Side-chain chemistry at a nanobody interface with a bacterial acyl carrier protein

An acidic protein surface is costly to cover, because each carboxylate that a binder buries gives up water and needs a hydrogen bond or an opposite charge in return. The site considered here, on a bacterial acyl carrier protein, combines a loop rich in aspartate and glutamate with a helix on which small nonpolar residues lie close to arginines. The binder, a nanobody, must therefore accommodate both signs of charge within a small area. None of these nanobodies has been made or assayed, and every structure and outcome described is a computational prediction.

The target sequence is MNAKTPPPTDEELLQGIAEVARQHLDFDGELTMDTPLIEAMKLDSLRLLTLVVELEDRFLVCLEEGDEDGVETVGDLVAVLRSRLA

The starting nanobody is QVQLVESGGGLVQAEGSLRLSCLVSGDISNVYYIGWYRQAPGKQREFVARIFSDGGISYADSVRGRFTISKDNSKKTLYLQMGSLQPEDTAVYYCRLLSGGSYWGQGTQVTVSS

Residues are numbered sequentially along each chain, without an antibody numbering scheme. In the starting model, the binder's CDR1 lays Y32 and Y33 against the target helix that carries D76, A79, V80 and S83. From CDR2, R50 forms a salt bridge with target D76 and D54 forms one with target R82, while F52 rests on target D10, A79 and R82. CDR3 brings R96, L98 and S102 to the region around target G70. Each mutant is built on the current lead, initially this starting design, and compared with it. All replacements are in the binder.

With L98V, predicted binding is weaker. In the current lead, this CDR3 leucine lies against target G70 and D76, whereas the valine mutant cannot be placed on the target with confidence. Valine is shorter and branches closer to the backbone, so it may fail to fill the same space. Leucine is retained.

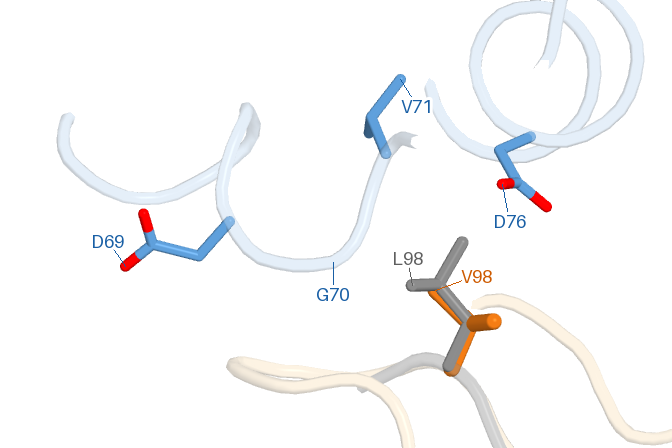
L98V is shown near target D69, G70, V71 and D76, with the old side chain in gray, the new one in orange and target residues in blue. Throughout, dashed lines are the polar contacts of just the one model drawn; the text follows the consensus of the predictions, so the two can differ.

The S102N mutant is a poorer predicted binder. The CDR3 serine sits against target G70, and with asparagine there is no reliable model of the complex. Because glycine lets a partner approach the main chain closely, the larger amide may be hard to accommodate. Serine stays.

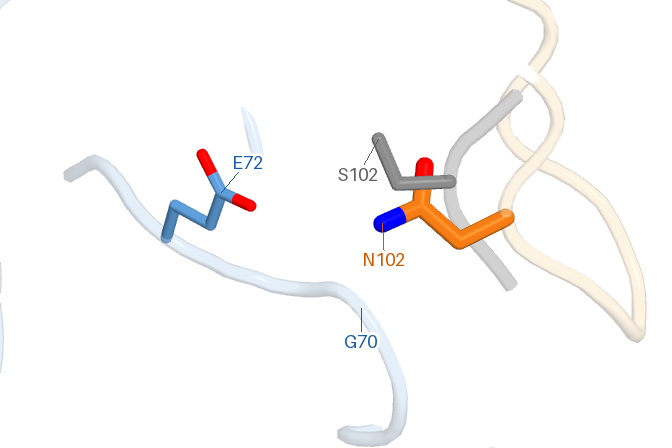
S102N is shown beside target G70 and E72.

The CDR1 pair N30D/Y33F is superior by the score and becomes the current lead. Binder N30 has no consistent contact with the target, while D30 just reaches target R84, which has the opposite charge. F33 keeps the tyrosine's packing on target D76 and A79 but gives up its hydrogen bond to D76. That bond appears dispensable here, although the gain cannot be assigned to either replacement alone.

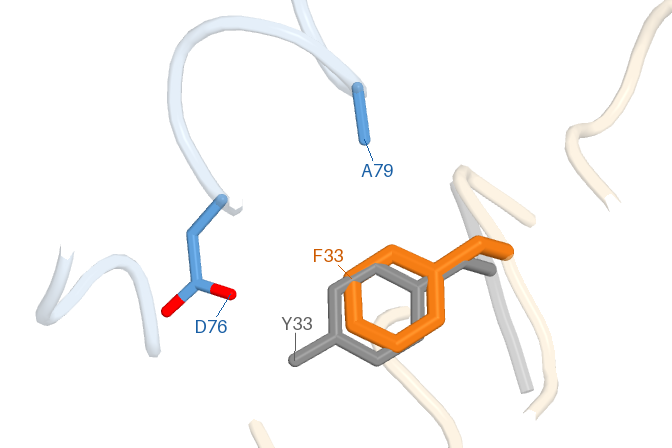
The Y33F replacement is shown with target D76 and A79.

L98N is predicted to bind far more weakly and is set aside. The leucine's contacts with target G70 and D76 give way to an uncertain binding arrangement. Asparagine branches at the same carbon as leucine but is smaller and polar. Together with the valine result, this suggests that the position needs a nonpolar group of sufficient reach.

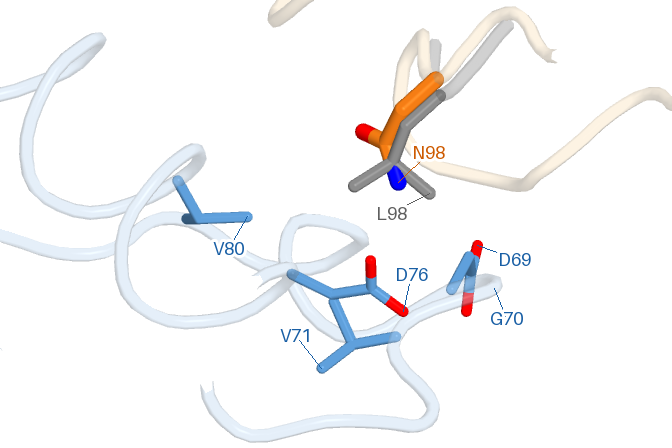
L98N, laid onto the earlier design's pose, is shown among target D69, G70, V71, D76 and V80.

For R96H/S102K, both in CDR3, predicted binding is much weaker. In the current lead, binder R96 forms a salt bridge with target D76 and a hydrogen bond to the backbone of G70, which binder S102 also touches. The mutant has no well-defined placement. Histidine is shorter than arginine and mostly uncharged, and lysine is much longer than serine, so either replacement could be responsible. Neither is kept.

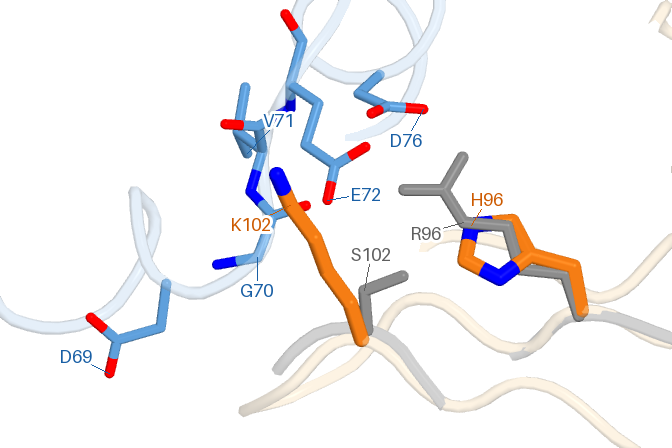
R96H/S102K, laid onto the earlier design's pose, is shown with target D69, G70, V71, E72 and D76.

F33A gives a far poorer predicted binder. The CDR1 phenylalanine covers target D76 and A79, and reducing it to a methyl group leaves the complex without a dependable model. Since both tyrosine and phenylalanine support a docked structure, the bulk of the ring seems to matter more than the hydroxyl. F33 remains.

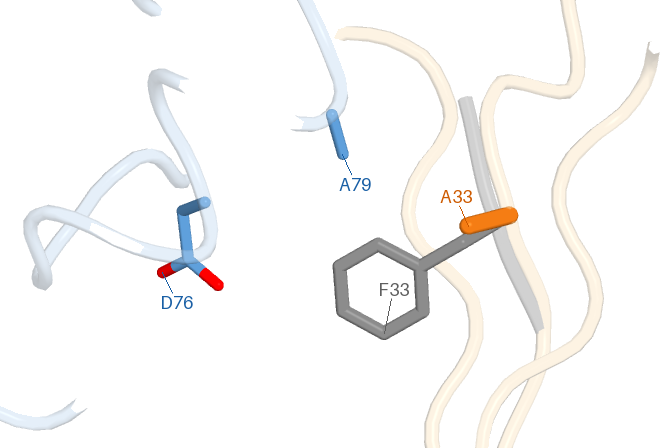
F33A, laid onto the earlier design's pose, is shown opposite target D76 and A79.

The Y32K mutant is predicted to bind more tightly and takes over as the current lead. The CDR1 tyrosine hydrogen-bonds to target D67 and lies across D67, A79, V80 and S83. Lysine forms a salt bridge with D67 while still packing on the other three, plausibly because its hydrocarbon stem can cover the helix as its charged tip meets the acidic loop. There are apparent costs: K32 lies near the like charge of target R84, binder D30 now lies near target D67, and binder G101 loses a main-chain hydrogen bond with target D69.

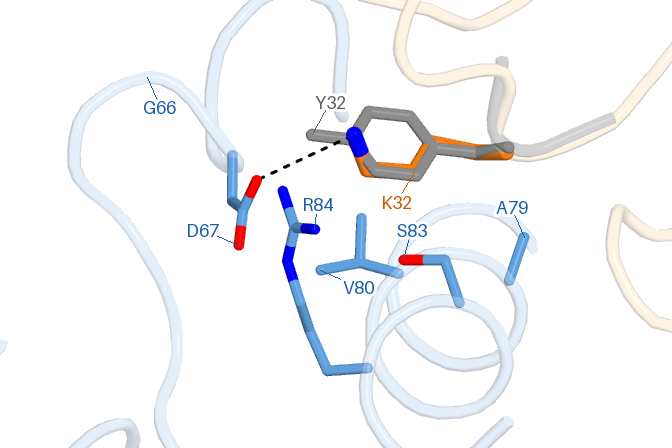
Y32K is shown with target G66, D67, A79, V80, S83 and R84.

G56A, in CDR2, is inferior by the score and is not carried forward. Glycine and alanine both only graze target R82, and binder F52 even gains a contact with target V78. The contacts do not explain the decline, though the loop may favor a backbone conformation that glycine adopts more easily.

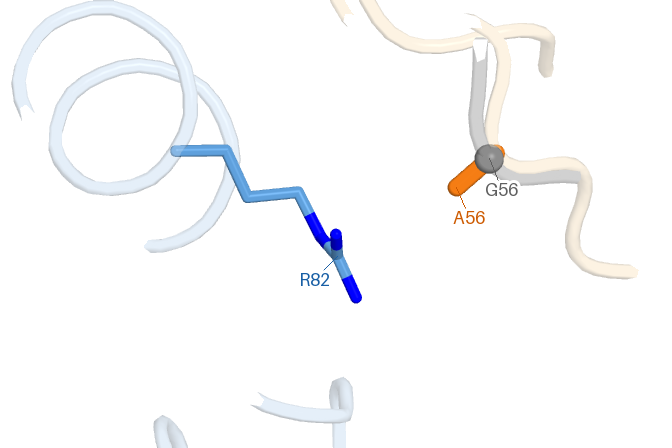
G56A is shown near target R82.

With G56L at the same position, predicted binding is much weaker. In place of glycine's marginal contact with target R82, there is no trustworthy docked structure. The penalty grows from alanine to leucine, which would fit a shortage of room, perhaps in addition to a backbone preference. Glycine is preserved.

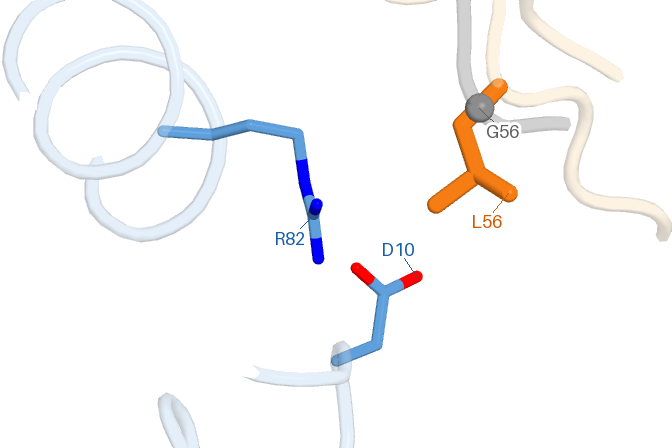
G56L is shown with target D10 and R82.

V31I leaves predicted binding essentially unchanged. Both CDR1 side chains make only glancing contact with target S83, so the extra carbon apparently finds nothing useful to cover. The current lead keeps V31.

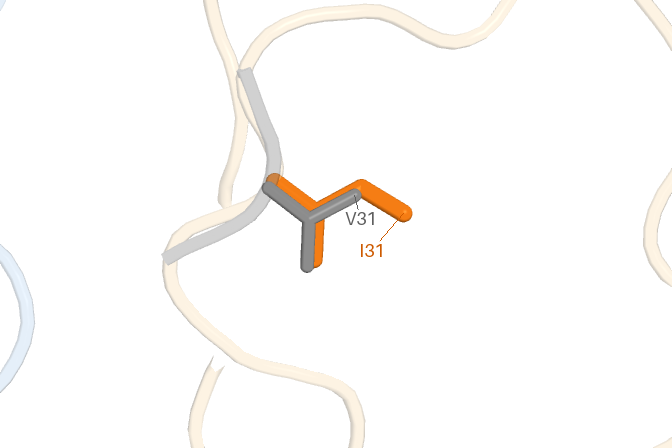
V31I is shown alone, since no target residue is close enough to be drawn.

G100K yields a better predicted binder and is adopted. The CDR3 glycine scarcely meets target D69, but lysine extends along the acidic loop, forming a salt bridge with target E64, hydrogen-bonding to the backbone of E65 and lying against G66 and D67. Binder G101 also regains its main-chain hydrogen bond with target D69. These additions presumably outweigh the lysine's proximity to the positive charge of target R84.

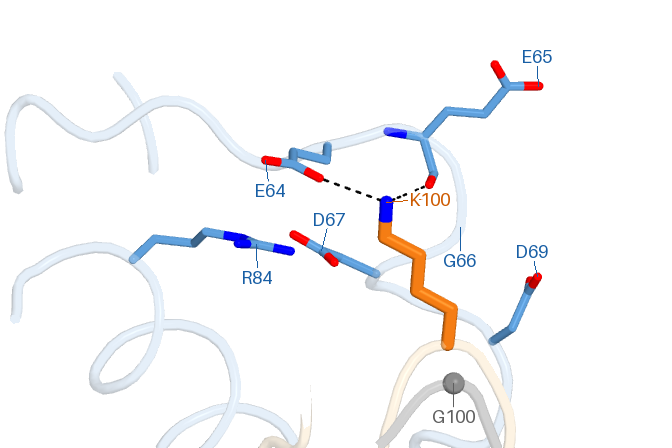
G100K is shown with target E64, E65, G66, D67, D69 and R84.

The D30N/S53K mutant is far inferior by the score, and no confident complex emerges. In the current lead, binder D30 now forms a salt bridge with target R84, despite lying near the acidic E64 and D67, while S53 in CDR2 brushes target S83. The pair removes a negative charge and adds a positive one near the target's arginines. That could be unfavorable, but the effects of the two replacements are not separated. Both are discarded.

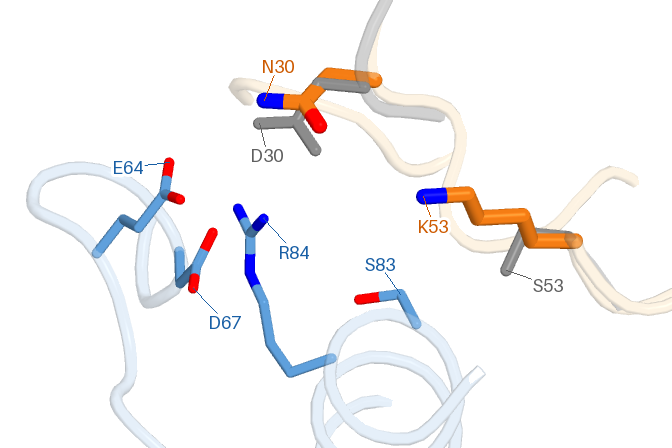
D30N/S53K is shown with target E64, D67, S83 and R84.

D54Y is predicted to bind much more weakly. The CDR2 aspartate pairs with target R82, and with tyrosine the nanobody's position becomes uncertain. A large neutral ring cannot reproduce that salt bridge, so lost charge, added bulk or both may account for the result. D54 is retained.

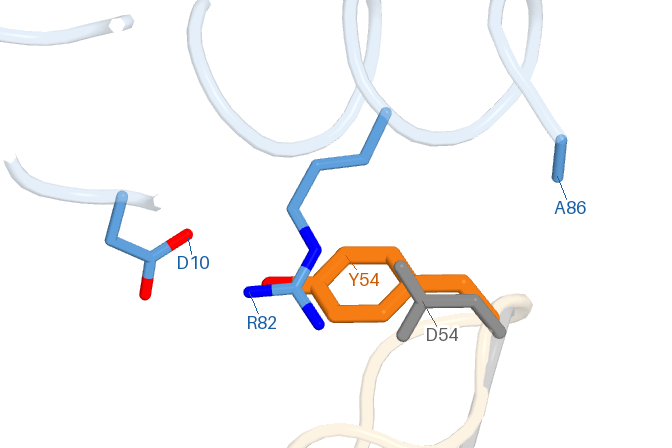
D54Y, laid onto the earlier design's pose, is shown with target D10, R82 and A86.

D30Q also makes a far poorer predicted binder. Glutamine removes the like-charge approach to target E64 and D67, but it forfeits the salt bridge with R84 and only grazes E64 and R84. Binder K100 loses its packing on target D67 as well. This single replacement suggests that the carboxylate is worth more than its repulsions cost, perhaps partly because it offsets R84 near the binder's K32 and K100. Aspartate stays.

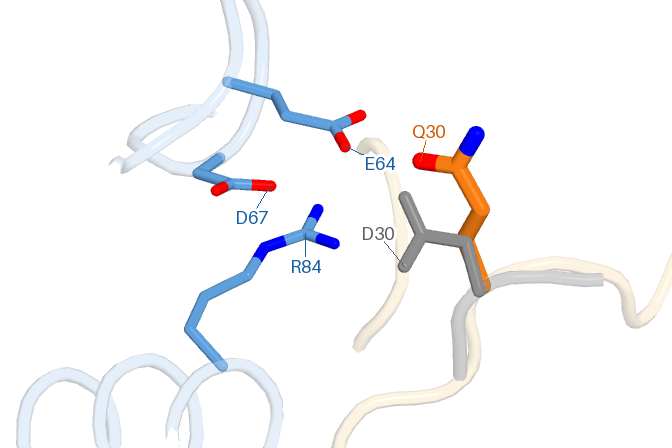
D30Q is shown with target E64, D67 and R84.

With F52Y, predicted binding is stronger, and the mutant becomes the current lead. By this stage the CDR2 phenylalanine rests on target A79 and R82. Tyrosine preserves both contacts and adds packing and a hydrogen bond with target D10, suggesting that a polar partner is well placed for its hydroxyl. Nearby, binder R50 gains a hydrogen bond to the backbone of target G75, while binder F33 loses contact with target D76.

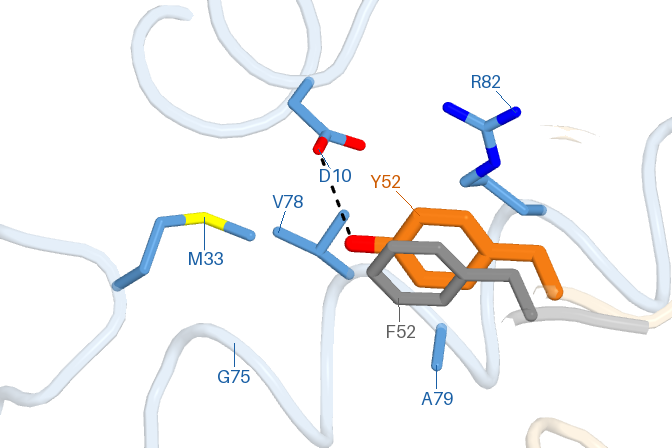
F52Y is shown with target D10, M33, G75, V78, A79 and R82.

The reversion K100G is about equal by the score, so the current lead keeps its lysine. Glycine gives up the contacts with target E64 through D67 and barely reaches D69, and binder G101 again loses its hydrogen bond there. However, binder D30 no longer lies close to target E64, binder F47 and R50 gain packing on target M33, and F47 gains a backbone hydrogen bond with target D34. These changes may compensate, and the earlier advantage of K100 appears to depend on the surrounding design.

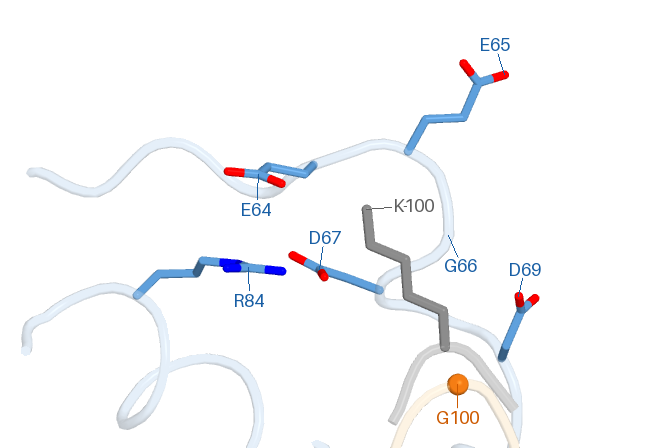
K100G is shown with target E64, E65, G66, D67, D69 and R84.

The reversion K32Y is predicted to bind far more weakly. Tyrosine hydrogen-bonds to target D67 and R84 and packs on D67, A79, V80 and S83, so the interface still looks well supplied with contacts. What it lacks is the salt bridge with D67. Both directions of this exchange thus point to the value of a positive charge here, and K32 is kept.

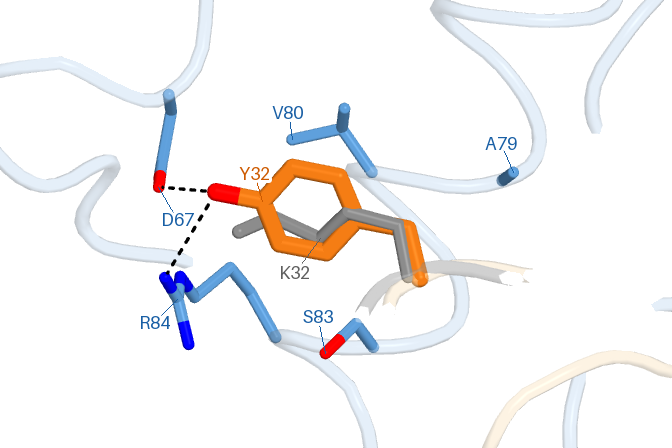
K32Y is shown with target D67, A79, V80, S83 and R84.

L98M is inferior by the score. Methionine keeps the CDR3 leucine's contact with target D76 but trades G70 for V71. As methionine is nonpolar and long enough to reach the target, the preference for leucine over it, valine and asparagine probably reflects shape as well as hydrophobicity. Leucine remains.

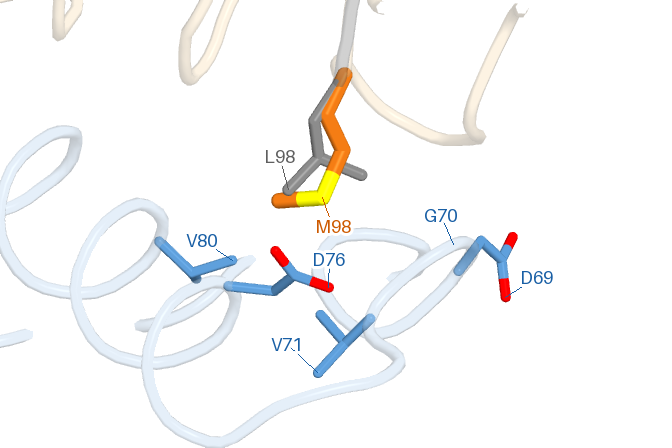
L98M is shown among target D69, G70, V71, D76 and V80.

The best design overall carries N30D/Y32K/Y33F/F52Y/G100K. It is a far better predicted binder than the starting nanobody, and its interface is modelled with confidence.

Its sequence is QVQLVESGGGLVQAEGSLRLSCLVSGDISDVKFIGWYRQAPGKQREFVARIYSDGGISYADSVRGRFTISKDNSKKTLYLQMGSLQPEDTAVYYCRLLSKGSYWGQGTQVTVSS

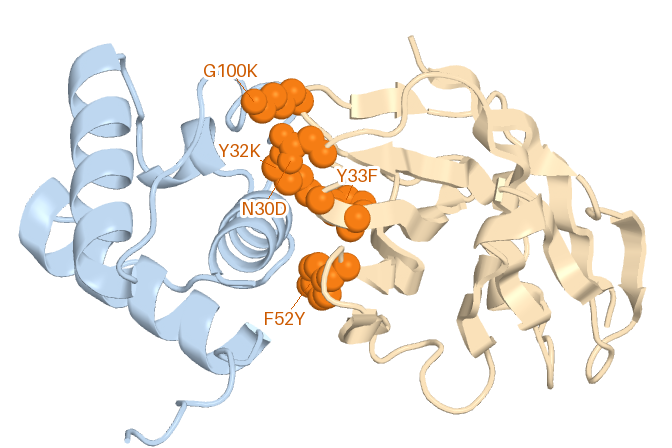
The whole final complex is shown with the target in pale blue, the binder in pale orange and the side chains that differ from the start as orange spheres.

For this target, the predictions favor charges matched to individual partners. The binder is best served by lysine at 32, facing target D67, and by aspartates at 30 and 54, facing target R84 and R82. Arginines at 50 and 96 pair with target D76 throughout the improvement, although neither is varied alone. Lysine at 100 engages target E64, but glycine does about as well once Y52 is present.

Between these charges, the models favor an aromatic ring at binder position 33 over target A79, a tyrosine at 52 whose hydroxyl can reach target D10, and leucine at 98 against target G70 and D76. Binder positions 56 and 102 appear to suit their small glycine and serine, while position 31 accepts valine or isoleucine. The predictions argue against enlarging those small residues, stripping the ring from position 33, reshaping L98, or exchanging the charged side chains at 30, 32 and 54 for neutral ones, even where doing so relieves a nearby repulsion or adds a hydrogen bond.